# Side-chain changes in a minibinder against ATP synthase subunit epsilon

The site on the epsilon subunit of Nitrosophilus F0F1 ATP synthase poses a mixed chemical problem: its strands and helices expose nonpolar side chains among acidic and basic ones. A binder has to cover the former while accommodating the charges. The starting design is a 64-residue, three-helix minibinder. All structures and binding outcomes here are computed, and none has been measured.

Target sequence: MKSLFDLIIISPTKKLIIKDIEFFRGEDESGTFGILAHHIEFLTILTRSIGIIKKDGKEQYIALNKGILRFNDNKLFITTREFIISDKLEMLKDIIDKKFKKIEEQEKVFRHNIQKLEKEFIKKVIKMEKELE

Starting binder: NEDDKDYTEEELEFLREMVKNMPDPQVKEYLETLLASGVKTKRTIKEHFDRAAIALAKKAAEQQ

The two are predicted to dock like this:
């Protein structure tokens, strides 16, 4: 009888659910770590890195452009800026080095307008803090 | 630095209400999951909100 858990991954553009995985291996600031079924509650910040998912005796790789990992109730939740899954580790190494950098460069064009929206959002939050005093 | 501080629970509830009414269902679920994660750090939350805003802007540009 295998001890298994579910993986739920979400980004702004897509969501993926992988049921009945055997383990997950990821990377945070402290280094690599592993998650097995019935792991204690755990919360960490994922680096720009490649994780490993094992299901049905096979390993797949996941490129993660940073994220938040939370384990509770025998489910693993990953909230990430972007993810790509592949059987081919070398393809994902190339994606980390090239695609994630390229996307970041392309998005600089939109940052000026996004900074304005962010400032309006933060002003609203600060105004709420002052009203509660 | 102010961004290294946590949002208060009242501030987090305000953020949850703002996300509740977002029209894009994928971005809405992403931000709801973020706010349910237990992470409260302003820097981290703002970075994920920035990514969501960029994704929405790209989506709008592609539909033009």
């Amino acid at each position: 009888m295998k001890s298994l858990f579910d993986l739920i991954i979400i980004s702004p553009t897509k969501k993926l659910i992988i049921k009945d995985i055997e383990f997950f291996r990821g990377e945070d600031e402290s280094g690599t770590f592993g998650i097995l079924a019935h792991h204690i509650e755990f919360l960490t910040i994922l680096t720009r890195s490649i994780g490993i998912i094992k299901k049905d005796g096979k390993e797949q790789y996941i490129a993660l452009n940073k994220g938040i990992l939370r384990f509770n109730d025998n489910k693993l939740f990953i909230t990430t800026r972007e993810f790509i899954i592949s059987d081919k580790l070398e393809m994902l190494k190339d994606i980390i080095d090239k695609k994630f950098k390229k996307i970041e460069e392309q998005e600089k064009v939109f940052r000026h307008n996004i900074q304005k929206l962010e400032k309006e959002f933060i002003k609203k939050v600060i105004k709420m803090e002052k009203e509660l005093e | 630095n102010e961004d290294d501080k946590d949002y208060t629970e009242e501030e987090l509830e305000f953020l949850r209400e703002m996300v509740k009414n977002m029209p894009d269902p994928q971005v809405k679920e992403y931000l709801e999951t973020l706010l349910a994660s237990g992470v409260k750090t302003k820097r981290t939350i703002k970075e994920h909100f920035d990514r969501a805003a960029i994704a929405l802007a790209k989506k709008a540009a592609e539909q033009q």

Each design is made from, and compared with, the working design, meaning the best one so far. Mutations are always in the binder.

## 1. Q26G and E29G

In binder helix 2, Q26 hydrogen-bonds to the backbone of target S11 and K14, while E29 lies against target I10 and forms a salt bridge with target K15. With both mutated to glycine, predicted affinity falls, and the pair is dropped. No reliable pose emerges. Lost polar contacts and glycine's tendency to loosen helices are both plausible causes.

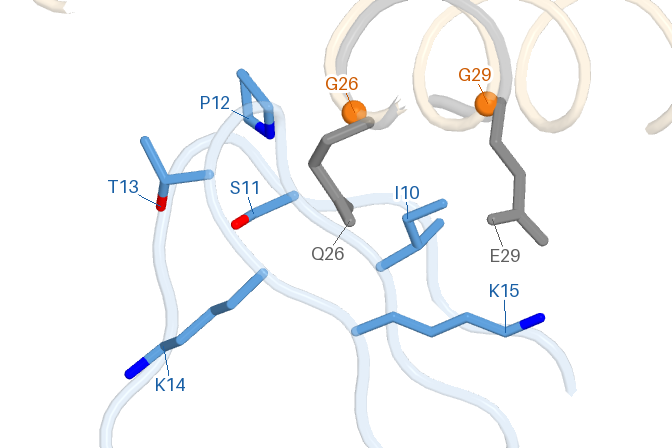
Q26G and E29G laid onto the earlier pose near target S11, K14 and K15, with old side chains gray, new ones orange and target residues blue. Each close-up shows one of several predicted models, with close polar atoms joined by dashes; the text follows the consensus of the predictions, so the two can differ.

## 2. D50I

Binder D50, in helix 3, sits close to the like charge of target E118. D50I boosts predicted binding and enters the working design. The isoleucine rests against target I114, and binder K46 gains contact with target E118. Replacing a repelled carboxylate with a nonpolar group probably explains the gain.

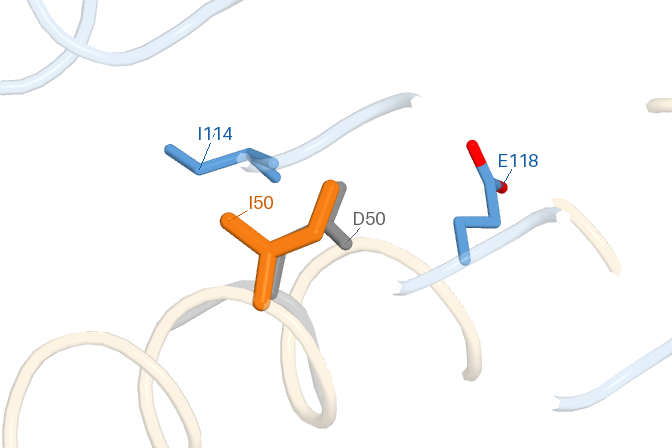
D50I beside target I114 and E118.

## 3. Y30W and T44Y

Binder Y30, in helix 2, covers target I10, S11, P12 and T79; binder T44, in helix 3, meets target I68. With Y30W and T44Y, computed binding is down, and neither is kept. The pose is uncertain. Either larger ring might crowd the target's strands.

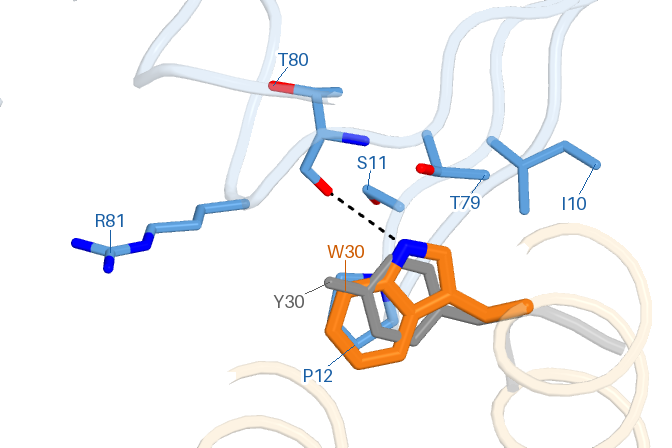
Y30W near target I10, S11, P12 and T79.

## 4. T44A

This mutation shortens binder T44, the neighbor of target I68. The variant is predicted to be affinity-lowering and is set aside. Alanine only grazes target I45 and I68, and binder V39 leaves target L43, although other contacts form at target T79 and T80. Threonine seems to fill space that alanine cannot.

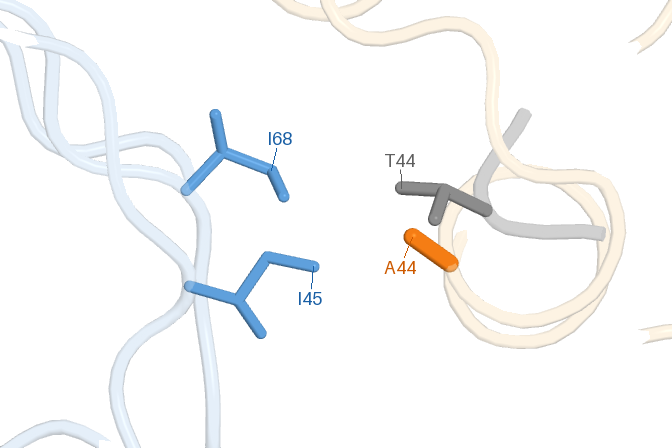
T44A beside target I45 and I68.

## 5. F14E and L34W

Binder F14, in helix 1, lies on target K124, V125 and M128, while binder L34, in helix 2, brushes target I68 and T79. The affinity of the F14E/L34W variant is estimated to be far lower than the working design's, so it is discarded. No dependable pose is found. An acid near target E129 or excess bulk at binder position 34 could be responsible.

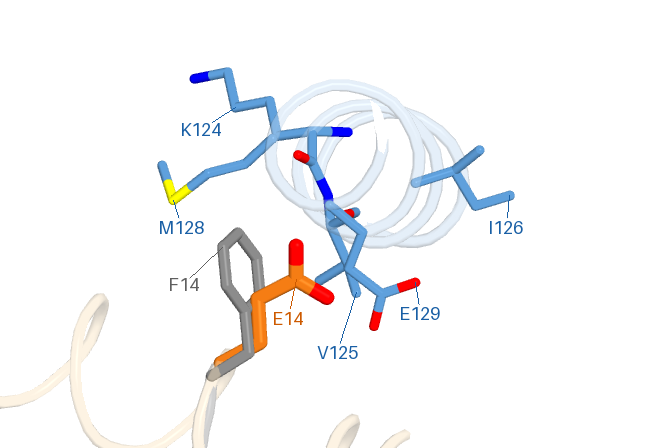
F14E laid onto the earlier pose near target V125, M128 and E129.

## 6. E29H and L34Y

These mutations replace binder E29, the salt-bridge partner of target K15, and binder L34, which lightly touches target I68 and T79. Predicted affinity falls sharply, and both are dropped. The pose is again unresolved. Two large losses now involve an aromatic at binder position 34, suggesting limited room, though neither design isolates it.

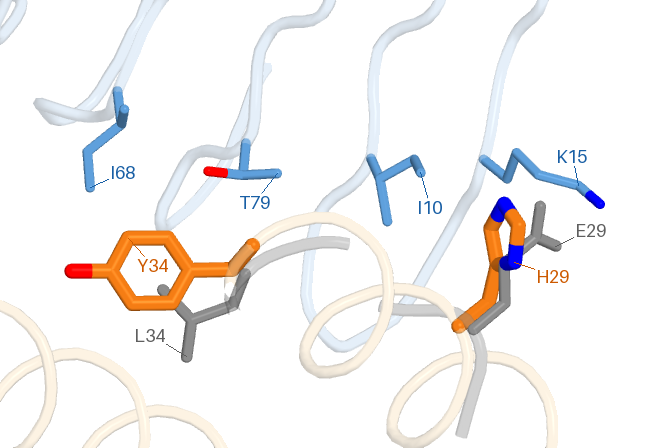
E29H and L34Y near target I10, K15, I68 and T79.

## 7. F14R

Binder F14, against target K124, V125 and M128, now changes alone. F14R boosts modelled binding and is carried forward. The arginine makes no lasting target contact. Binder S37 and H48 gain target I68 and T80, respectively, while binder K46 and I50 lose target E118 and I114. These contacts do not readily explain the gain, but the phenylalanine appears dispensable.

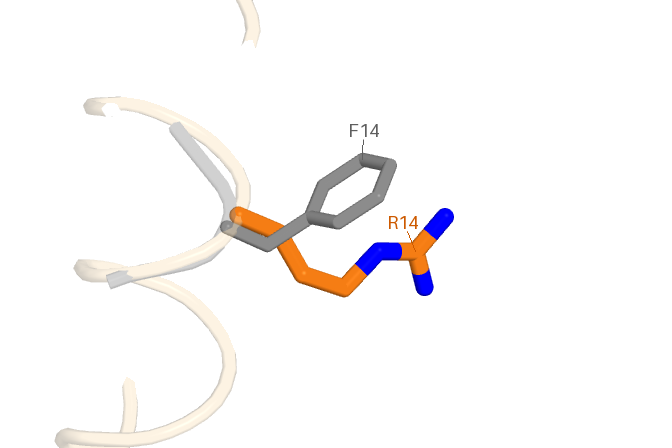
F14R with the old binder laid onto the new pose, where no target residue is close enough to be drawn.

## 8. E47Q

Binder E47, in helix 3, only skims target K66 and R81. With E47Q, predicted binding is far down, and glutamate stays. The glutamine does contact and hydrogen-bond to target R81. A negative charge near these two basic residues may be worth more than a neutral hydrogen bond.

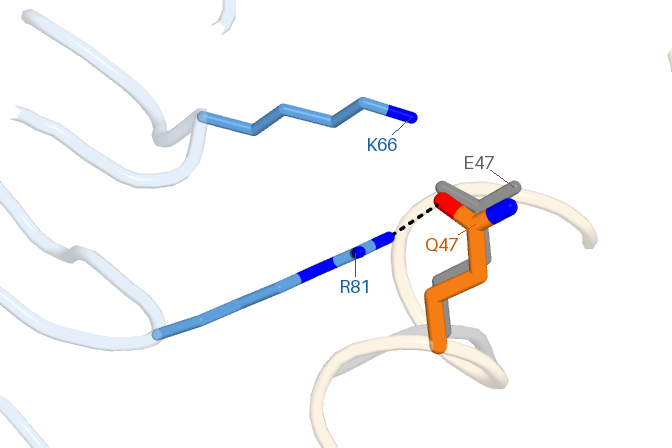
E47Q beside target K66 and R81.

## 9. T33V and R51Y

Binder T33, in helix 2, touches target I10. Binder R51, in helix 3, contacts target P12, R81 and I103, bonds to the R81 backbone and forms a salt bridge with target E82. The T33V/R51Y variant is predicted to be affinity-enhancing and becomes the working design. Valine keeps target I10, and tyrosine lies against target R81. A nonpolar partner for the isoleucine and a ring replacing a like charge beside the arginine could each help.

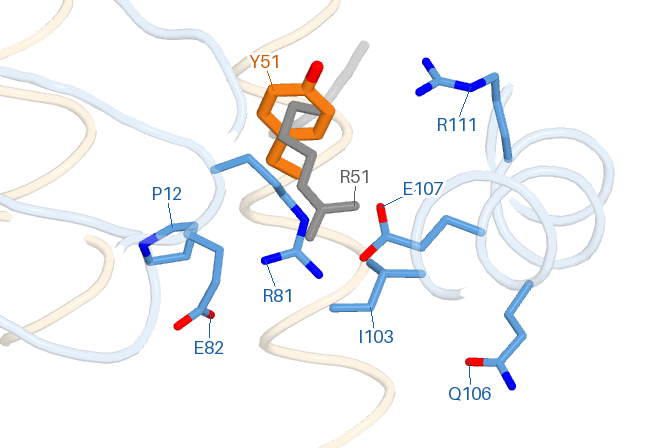
R51Y near target P12, R81 and E82.

## 10. R14T

Binder R14 now makes only glancing contact with target E129. The R14T variant's affinity is estimated to be close to the working design's, and arginine is retained. Threonine meets target M128. The earlier gain therefore seems not to require a positive charge here.

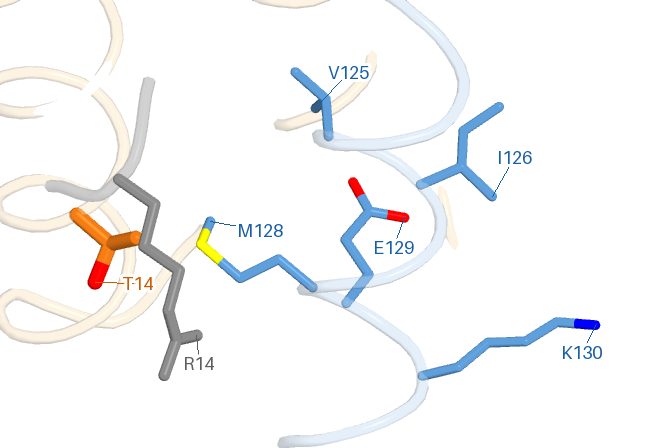
R14T near target M128 and E129.

## 11. M18L

Binder M18, in helix 1, rests on target F121 and V125. With M18L, predicted affinity holds, and methionine remains. Leucine contacts target K124 instead, and binder A36 loses a backbone hydrogen bond to target R70. Either nonpolar side chain appears adequate.

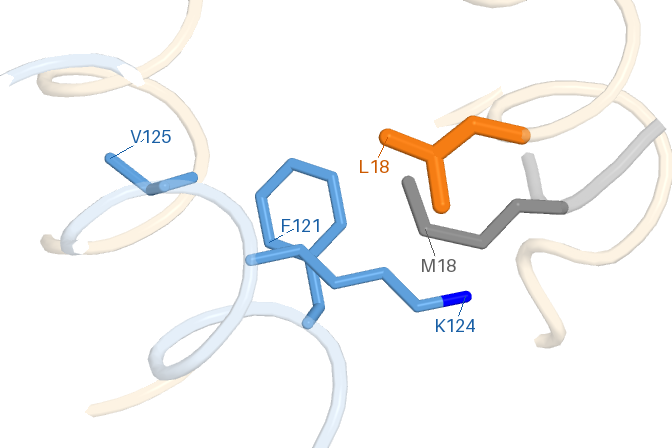
M18L beside target F121, K124 and V125.

## 12. I50M and Y51W

In helix 3, binder I50 now touches target E118, and binder Y51 touches target R81. Together, I50M and Y51W boost predicted binding, and both are adopted. Methionine reaches target R111, V125 and E129, while tryptophan spans target K66, T80 and R81. Binder V33 also gains target F77 and T79. A flexible chain and a broad ring plausibly cover more surface, though their contributions cannot be separated.

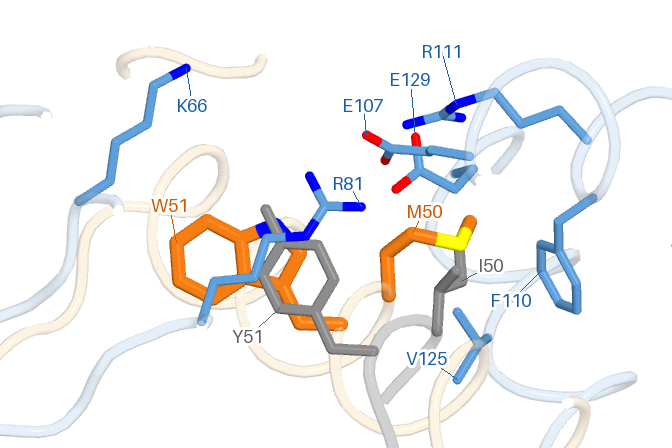
Y51W and I50M near target K66, R81, R111, V125 and E129.

## 13. V27Y

Binder V27, in helix 2, has marginal contact with target P12. With V27Y, computed binding is down, and valine is kept. Tyrosine settles against the proline, but binder L15 loses target M128, and binder M22 and L31 lose target F121. The ring may displace the target helix from these partners.

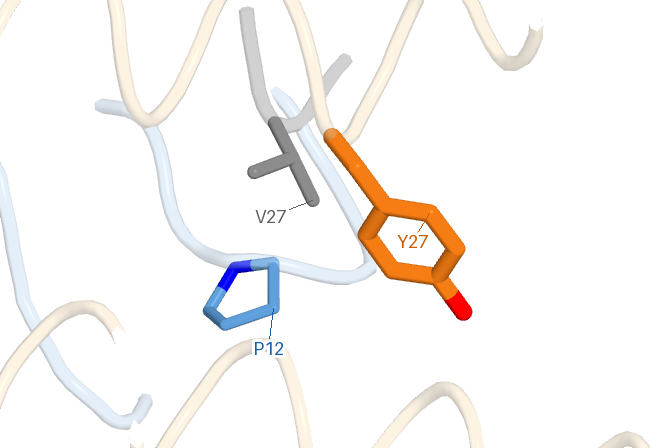
V27Y beside target P12.

## 14. M22I and A60Q

Binder M22, in a loop, contacts target F121; binder A60, in helix 3, grazes target K119. The M22I/A60Q variant is predicted to be affinity-preserving and is not adopted. Neither new side chain holds a target contact. Gains elsewhere, at target I114, L117 and V125, may offset losses at target R70, F121 and M128.

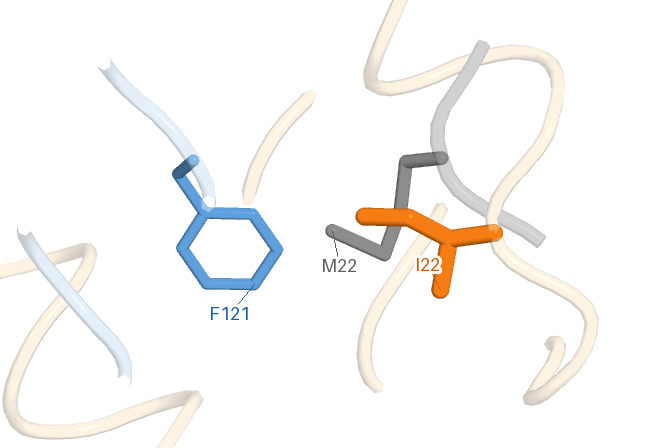
M22I near target F121.

## 15. V33Y and A52F

Binder V33 sits on target I10, F77 and T79, and binder A52, in helix 3, on target F121. The V33Y/A52F variant's affinity is estimated to be far lower than the working design's, so both are dropped. Tyrosine loses target T79, phenylalanine keeps target F121, and binder Q26 loses its hydrogen bond to target K14. One or both rings probably wedge the surfaces apart.

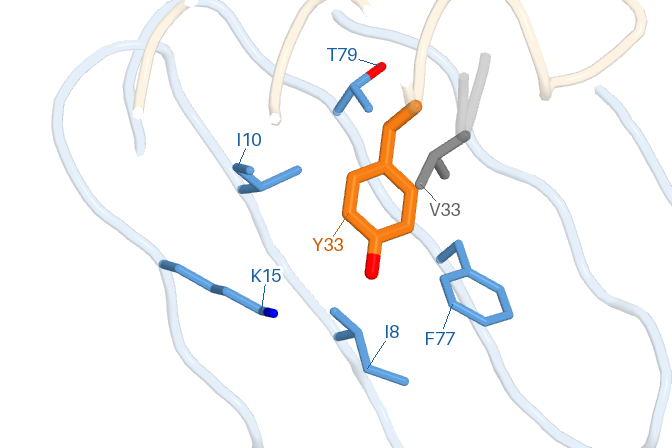
V33Y near target I10, F77 and T79.

## 16. F49V

Binder F49, in helix 3, covers target F121, V125 and M128. With F49V, predicted affinity holds, and phenylalanine stays. Valine contacts target E118 and F121, while binder M18 picks up target V125. Such rearrangement may compensate for the missing ring.

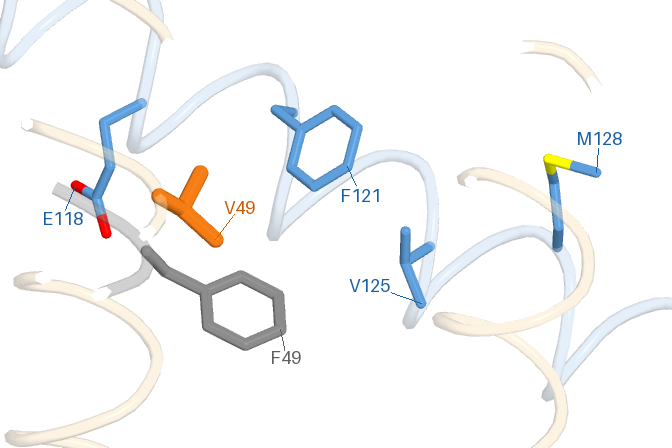
F49V near target E118, F121, V125 and M128.

## The best design and what the target favors

Design 12 is the best overall, carrying F14R, T33V, D50M and R51W relative to the start. Its predicted binding is far better than the starting design's, and its interface is modelled with confidence.

Final binder: NEDDKDYTEEELERLREMVKNMPDPQVKEYLEVLLASGVKTKRTIKEHFMWAAIALAKKAAEQQ

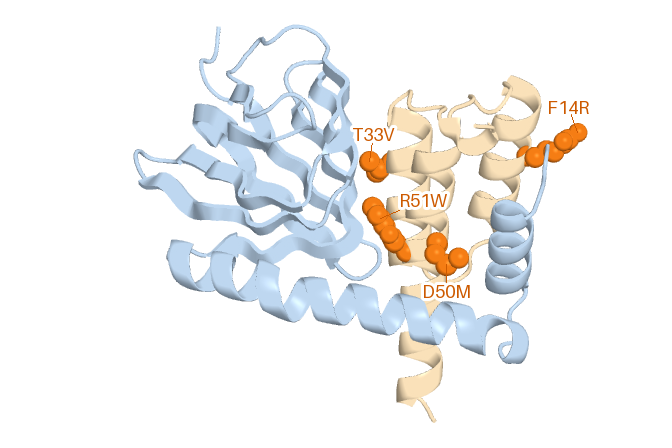
The final complex, with the target pale blue, the binder pale orange and side chains that differ from the start as orange spheres.

Along the target's strands, the predictions favor retaining binder Q26 for backbone hydrogen bonds, E29 for the salt bridge to target K15, and Y30 over target P12, although these were changed only in pairs. They also favor a small branched residue at binder position 33 and threonine over alanine at 44. Beside target K66 and R81, they favor an acid at binder position 47 and, on paired evidence, an aromatic at 51.

Against the target's helices, the predictions favor a nonpolar residue over aspartate at binder position 50. Nonpolar binder residues surround target F121, with room for variation at 18 and 49. At binder position 14, arginine is preferred to phenylalanine, and threonine does about as well.

The predictions disfavor removing the charge at binder position 47 or placing tyrosine at 27. Less certainly, because the mutations came in pairs, they disfavor glycines at binder positions 26 and 29 and larger aromatics at 30, 33, 34, 44 and 52.